The target is a nuclear transport factor 2 family protein from Streptomycetaceae, and the binder is a helical miniprotein of 78 residues.

Target sequence: MPTEEHMRAAMQKYLDALNALDVVGALALFGQGSTVEDPVGSGVAPAIERLPEMFGQIPDGATFVLDTPIRTSHGNAAAMAFTTRVILDGEPIEVRAVDVMEFDDEGWITHMNAYTGPSDVIRGR

Starting binder sequence: SEMTREELVEEVRRKLEEFRRYYEEIKNENYNIARLIRQAIGYLEEILEEIETNPGVDLEPLIRIFERIVELFEVIRS

Backbone model:
């Protein structure tokens, strides 16, 4: 059973990988046969396929910043709320999301759900 | 998967040569794939360095990372 410390570190490493556009570093946190639904509602896909696709769509200069401290649980799951910031054609855009990771007993991520809806995209206020 | 230290080094070196050849084939054809392969090469080099400099290193996490990298390569080529 993973410790809270392990799960918190894994979530931080995933966030760091997003900021570095480091697909391999992100995949290194996921177990064999792991899955992602990002965003929830788009369908479940293998992490090995979905993460390279997602990371390839991140605009240059994007930043991913925690909104609150990473939350662990009484079980094999942890969550983080964060804001993505990009500037597109001079316009600031923010996208808010919550990622929830499930872990196996060895501490590898088995599934990630990303919660972000249409109202979580904020343009030029 | 259970591997000896020497087996892991041999497999990582073999894949590193394979990835370097593939990189040379595609580096001017697909920027995004080239970038992914270069990242993968970097991680394989780090695995070899870790094994060489840390005799007591736990191989299991390194094997798992190696397996993900090999899996990624197969997806890229498919």
């Amino acid at each position: 059973m993973p410790t809270e410390e392990h799960m918190r570190a894994a979530m931080q490493k995933y966030l760091d990988a997003l900021n570095a556009l480091d697909v391999v570093g992100a995949l290194a946190l996921f177990g064999q046969g792991s899955t992602v639904e990002d965003p929830v509602g788009s369908g479940v896909a293998p992490a090995i396929e979905r993460l390279p696709e997602m990371f390839g769509q991140i605009p240059d200069g994007a930043t991913f910043v925690l909104d609150t401290p990473i939350r662990t649980s009484h079980g094999n799951a942890a969550a983080m709320a964060f804001t993505t910031r990009v500037i597109l054609d001079g316009e600031p855009i923010e996208v808010r999301a919550v990622d929830v990771m499930e872990f196996d007993d060895e501490g590898w991520i088995t599934h990630m759900n990303a919660y972000t809806g249409p109202s979580d995209v904020i343009r030029g206020r | 998967s259970e591997m000896t230290r020497e087996e892991l080094v041999e497999e990582v070196r073999r894949k590193l040569e394979e990835f370097r050849r593939y990189y040379e084939e595609i580096k001017n054809e697909n920027y995004n794939i080239a970038r992914l392969i270069r990242q993968a090469i970097g991680y394989l080099e780090e695995i070899l360095e870790e094994i060489e400099t840390n005799p007591g290193v736990d191989l299991e996490p390194l094997i798992r990372i190696f397996e993900r990298i090999v899996e990624l390569f197969e997806v890229i080529r498919s």

Every structure and outcome here is a computed prediction, and none has been tested in the laboratory.

The binder begins with two helices against the target. From helix 2, R35, L36, Q39 and Y43 meet the target stretch from L21 to G25. From helix 3, I65, I69 and L72 lie against the target's A28, V24 and L27 respectively, while R64, R68, E71 and V75 reach its surroundings. Each variant is compared with the baseline, the best design so far.

Binder L72 rests against target L27. What does L72K do?

Result: A large predicted loss, with no reliable placement of the binder. Lysine probably brings a charge into a greasy contact, where shedding its water is costly.

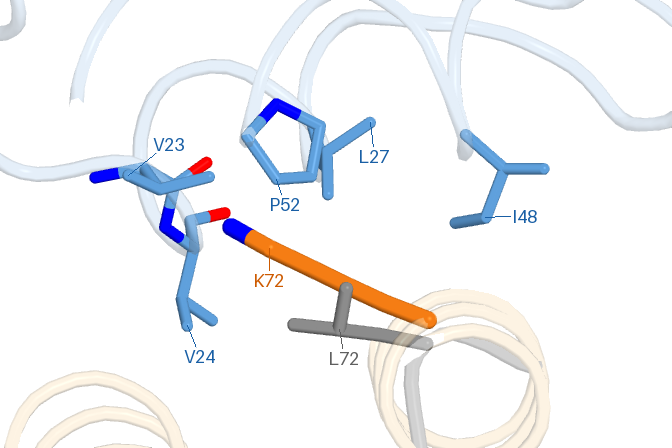
L72K laid onto the earlier design's pose near target V23, V24, L27, I48 and P52, with the old side chain gray, the new one orange and target residues blue. Here and below, any dashes link polar atoms that lie close in one sampled model; some don't hold up in repeat predictions, and the text doesn't count them.

R68, on binder helix 3, lies along target G31 and Q32. How does R68A fare?

Result: Predicted binding is weaker. Alanine touches target L27 instead, while binder R64 loses its salt bridge to target E106 and binder Q39 its hydrogen bond to the target's V23 backbone. A methyl group may be too little to fill this spot.

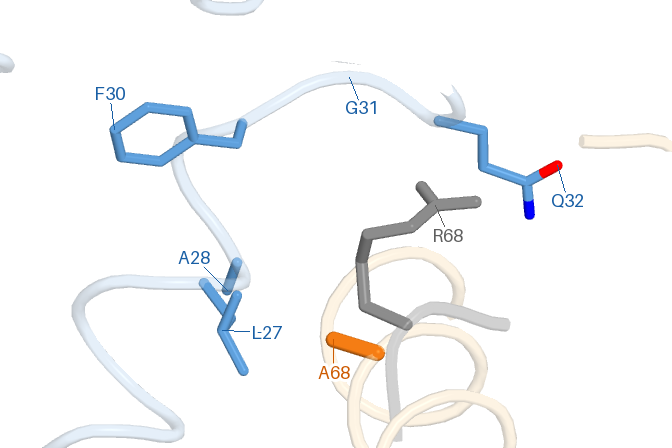
R68A beside target L27, A28 and F30 to Q32.

Binder Y43 hydrogen-bonds to target D22 and covers V24 and G25, while binder E71 touches target I48. What comes of Y43K/E71S?

Result: The pair is predicted to be very damaging, and the binder's position becomes uncertain. Losing the ring or the glutamate could be responsible, and this variant cannot separate them.

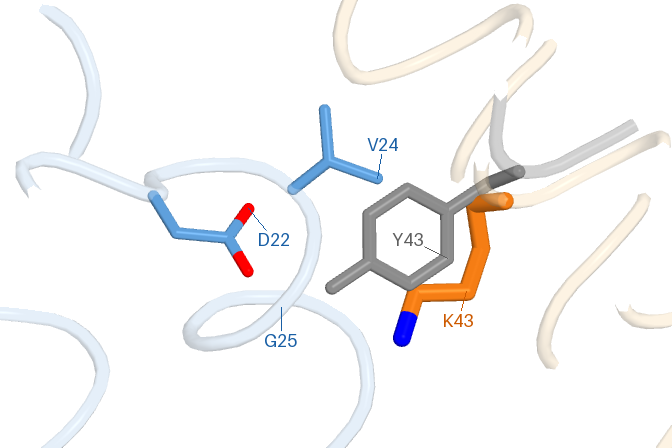
Y43K near target D22, V24 and G25.

What if binder R68, alongside target G31 and Q32, becomes threonine in R68T?

Result: This is predicted to be tolerated, with no clear change, so the baseline stays. Threonine meets target L27 and A28, and binder R64 trades its salt bridge for a hydrogen bond to the target's F30 backbone. The branched side chain may fill space that alanine leaves empty.

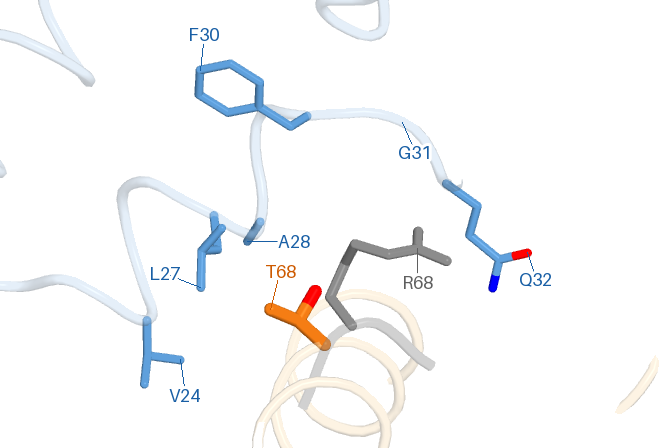
R68T among target V24, L27, A28 and F30 to Q32.

Binder E71 leans on target I48. What happens when E71Q keeps the shape and removes the charge?

Result: Binding is predicted to weaken sharply, and no dependable arrangement emerges. The negative charge may matter, although the contact with target I48 does not explain why.

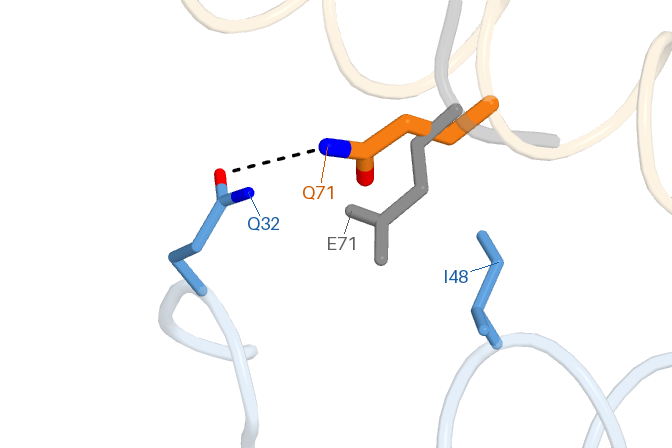
E71Q near target Q32 and I48.

L36, on binder helix 2, touches target V23. What is the effect of L36Q?

Result: A predicted gain, and L36Q enters the baseline. Glutamine still touches target V23, and now also meets P52 and hydrogen-bonds to its backbone. Binder N32 and Y43 gain backbone hydrogen bonds to target G56 and G25, respectively. The amide seems to tie helix 2 to a further part of the target.

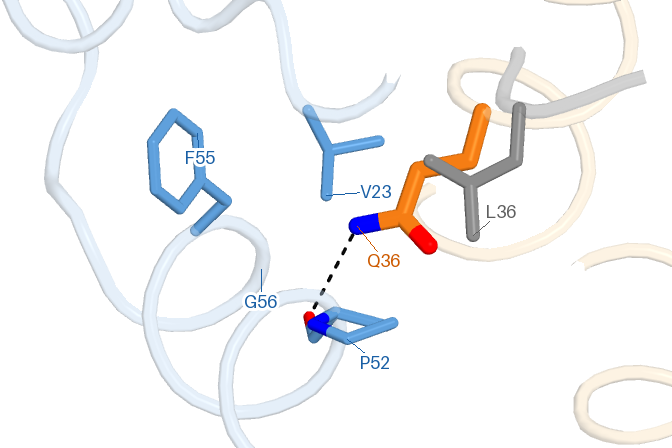
L36Q facing target V23, P52, F55 and G56.

Binder N32 now hydrogen-bonds to the target's G56 backbone, and binder V75 contacts target I48 and E49. How does N32Y/V75L compare?

Result: These mutations are predicted to weaken binding. Tyrosine only grazes target G56, leucine keeps I48 but not E49, and binder Q36 loses its hold on target P52. The extra bulk may displace the helices, though neither mutation is isolated.

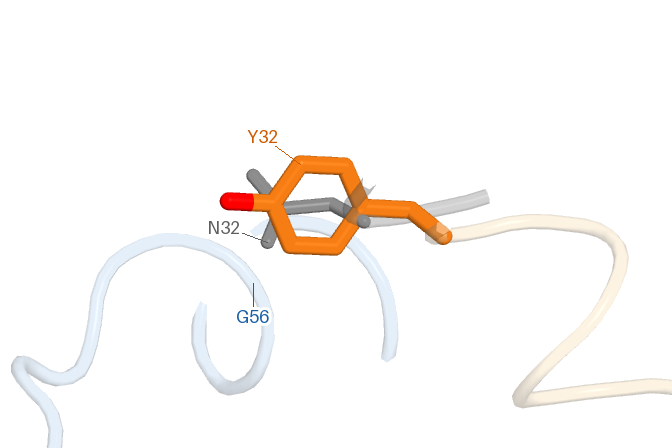
N32Y beside target G56.

F19, on binder helix 1, makes no lasting target contact, while binder Q39 hydrogen-bonds to the target's L21 backbone. What does F19V/Q39N bring?

Result: Predicted binding is much stronger, and both mutations are carried forward. Asparagine hydrogen-bonds to target D22 and the backbone of V23 and V24, and binder Y31 gains a hydrogen bond to target D60. The shorter amide plausibly fits the start of this target helix, where backbone NH groups need partners. V19 stays clear of the target, but could contribute through the binder's fold.

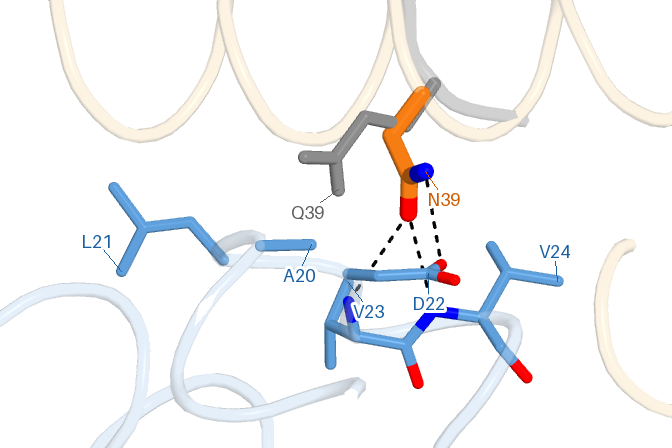
Q39N against target A20 to V24.

R64, on binder helix 3, lies against target W108. Does R64N make a difference?

Result: Predicted binding is essentially unchanged, and the baseline keeps arginine. Asparagine still touches target W108 and hydrogen-bonds to the A28 backbone, suggesting that a positive charge is dispensable here.

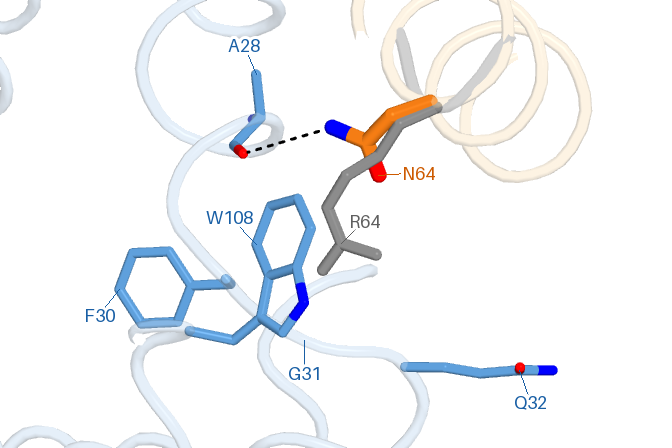
R64N near target A28, F30 to Q32 and W108.

In this baseline, binder R68 touches target L27 and Q32 and hydrogen-bonds to the F30 backbone, while binder E71 meets target I48. What follows from R68Q/E71K?

Result: A large predicted loss. Glutamine hydrogen-bonds to the target's L27 backbone in place of arginine's contacts, and lysine still touches I48. Reversing the charge at binder position 71 is a suspect, given E71Q, but either mutation could contribute.

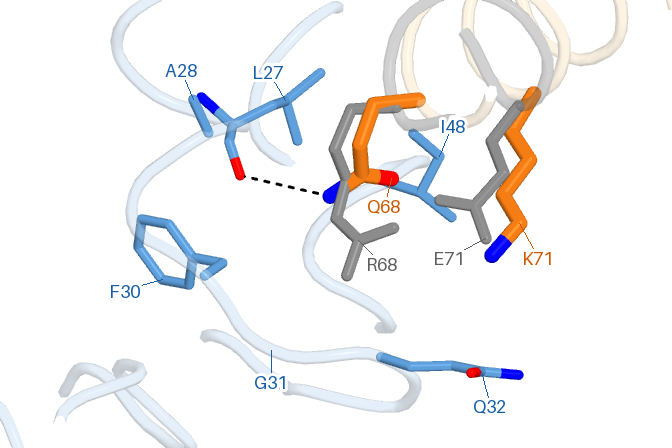
R68Q/E71K with target L27, A28, F30 to Q32 and I48.

Binder R64 meets target W108, and binder R68 spans target L27, F30 and Q32. What if R64L/R68S replaces both?

Result: The combination is predicted to be highly damaging, leaving no trustworthy docking position. Each arginine could be exchanged alone in earlier variants, so either these particular substitutes fit poorly or losing both is too much.

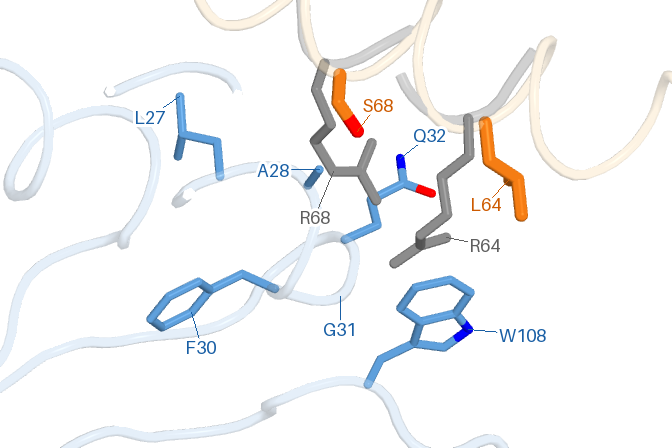
R64L/R68S laid onto the earlier design's pose near target L27, A28, F30 to Q32 and W108.

R35, on binder helix 2, touches target L21, hydrogen-bonds to the F55 backbone and forms a salt bridge with D60. Where does R35H leave the design?

Result: The mutation is predicted to be neutral and is not kept. Histidine retains only target L21, and binder Y31 loses its hydrogen bond to target D60. These polar links may add little because water competes for them.

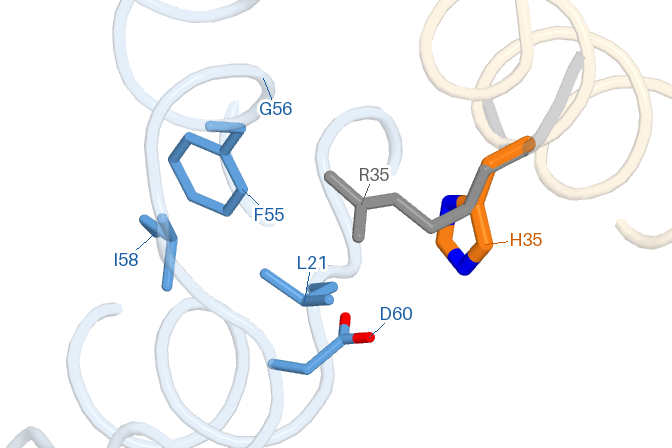
R35H near target L21, F55, G56, I58 and D60.

Binder Y43 hydrogen-bonds to target D22 and covers V24, and binder R68 still reaches target L27, F30 and Q32. How does Y43Q/R68M perform?

Result: Predicted binding is far weaker. Glutamine touches target V24 but loses D22, and methionine lies against V24, L27 and A28 without bonding to F30. The new nonpolar contacts apparently cannot replace the lost hydrogen bonds, though each mutation's share is unknown.

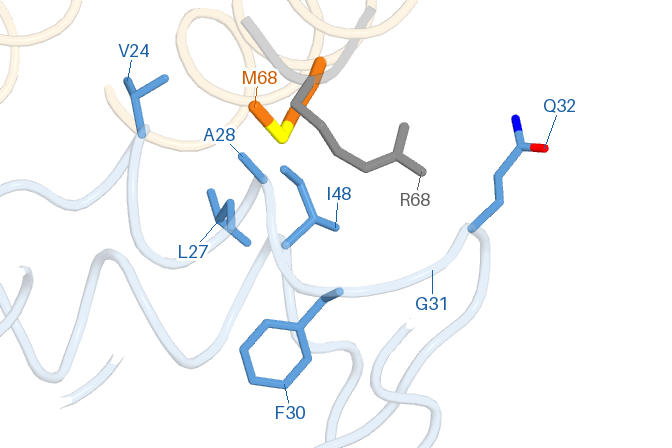
R68M among target V24, L27, A28, F30 to Q32 and I48.

Binder Q36 touches target V23 and P52 and hydrogen-bonds to the P52 backbone. What happens when Q36L restores the original leucine?

Result: The reversal is predicted to strengthen binding and becomes the baseline. Leucine now nestles against target V23, P52, F55 and G56, and binder R35 hydrogen-bonds to the target's G56 and I58 backbone. Glutamine was favored before F19V/Q39N, so that pair may have reseated helix 2, letting leucine reach more of this nonpolar patch.

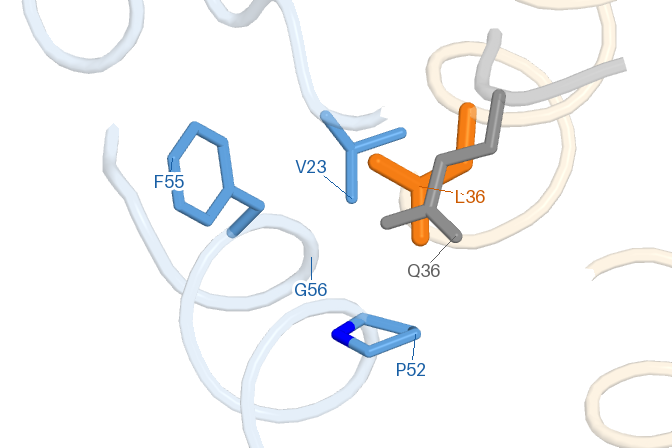
Q36L facing target V23, P52, F55 and G56.

Binder Y43 sits against target D22 and V24, hydrogen-bonding to D22. What is the effect of Y43F, which removes just the hydroxyl?

Result: A large predicted loss, and the binder has no convincing placement. Since the ring remains, the hydroxyl's bond to target D22 is probably central.

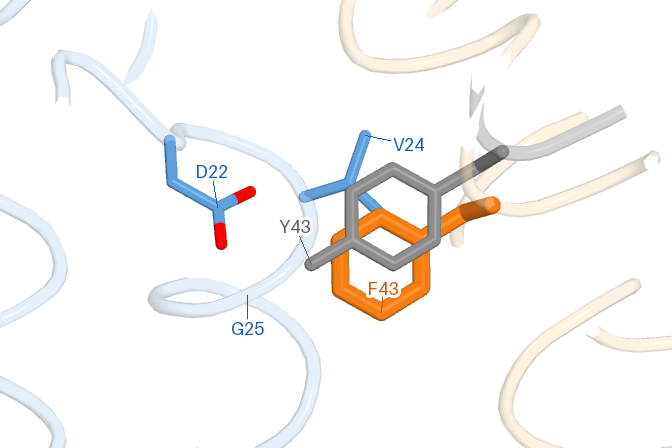
Y43F near target D22, V24 and G25.

Binder E71 still contacts target I48. How does an aromatic ring fare there in E71Y?

Result: This is predicted to weaken binding. Tyrosine keeps the contact with target I48, while binder R64 loses a hydrogen bond to the target's F30 backbone. As with the other replacements for this glutamate, the missing negative charge may be the cause.

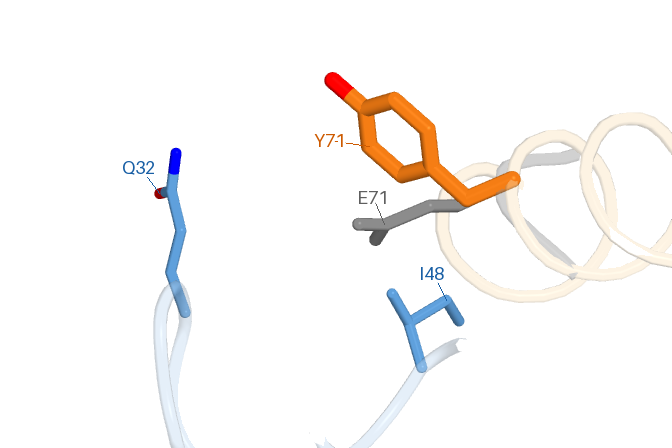
E71Y near target Q32 and I48.

Binder N39 hydrogen-bonds to target D22, V23 and V24, while binder I65 only brushes target V24 and A28. What does N39D/I65N do?

Result: Predicted binding is much weaker, and the complex cannot be modelled with confidence. Aspartate may be repelled by target D22, and asparagine puts a polar group beside a nonpolar surface. Either could be responsible.

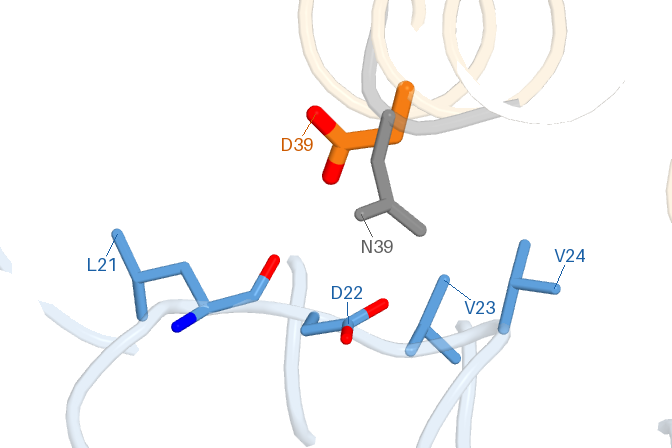
N39D beside target L21 to V24.

The best design overall is the starting binder with F19V/Q39N, its position 36 back at leucine. Its interface is modelled with confidence, and its predicted binding is much stronger than at the start.

Final binder sequence: SEMTREELVEEVRRKLEEVRRYYEEIKNENYNIARLIRNAIGYLEEILEEIETNPGVDLEPLIRIFERIVELFEVIRS

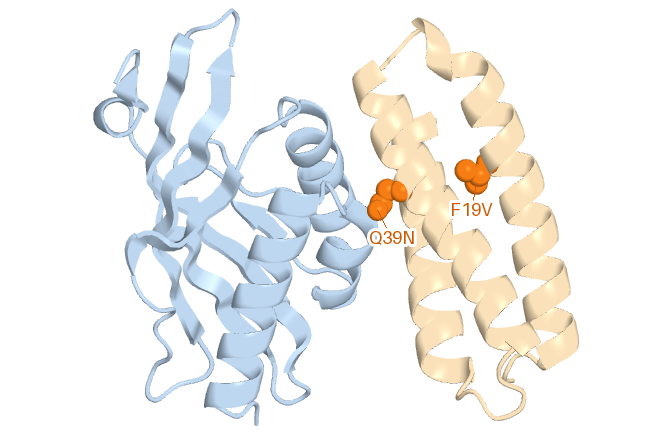
The final complex, with the target pale blue, the binder pale orange and side chains that differ from the start as orange spheres.

The predictions favor a binder that grips target D22 to V24 with neutral hydrogen-bonding side chains: tyrosine at binder position 43, hydroxyl included, and asparagine at 39, whose benefit appears together with valine at 19. Beside these, they favor leucine at 72 against target L27 and P52, and in this setting leucine at 36 against target V23, P52, F55 and G56. Glutamate at binder position 71 outperforms every alternative tried, for reasons the contacts leave open.

The edges look more forgiving, with the binder accepting H35, N64 or T68 singly in the baselines tested. The predictions argue against a charge at binder position 72, alanine at 68 and any replacement tried at 43 or 71. On the less direct evidence of paired mutations, they also disfavor an acid at 39 with a polar residue at 65, added bulk at 32 and 75, and replacing both arginines at 64 and 68 with leucine and serine.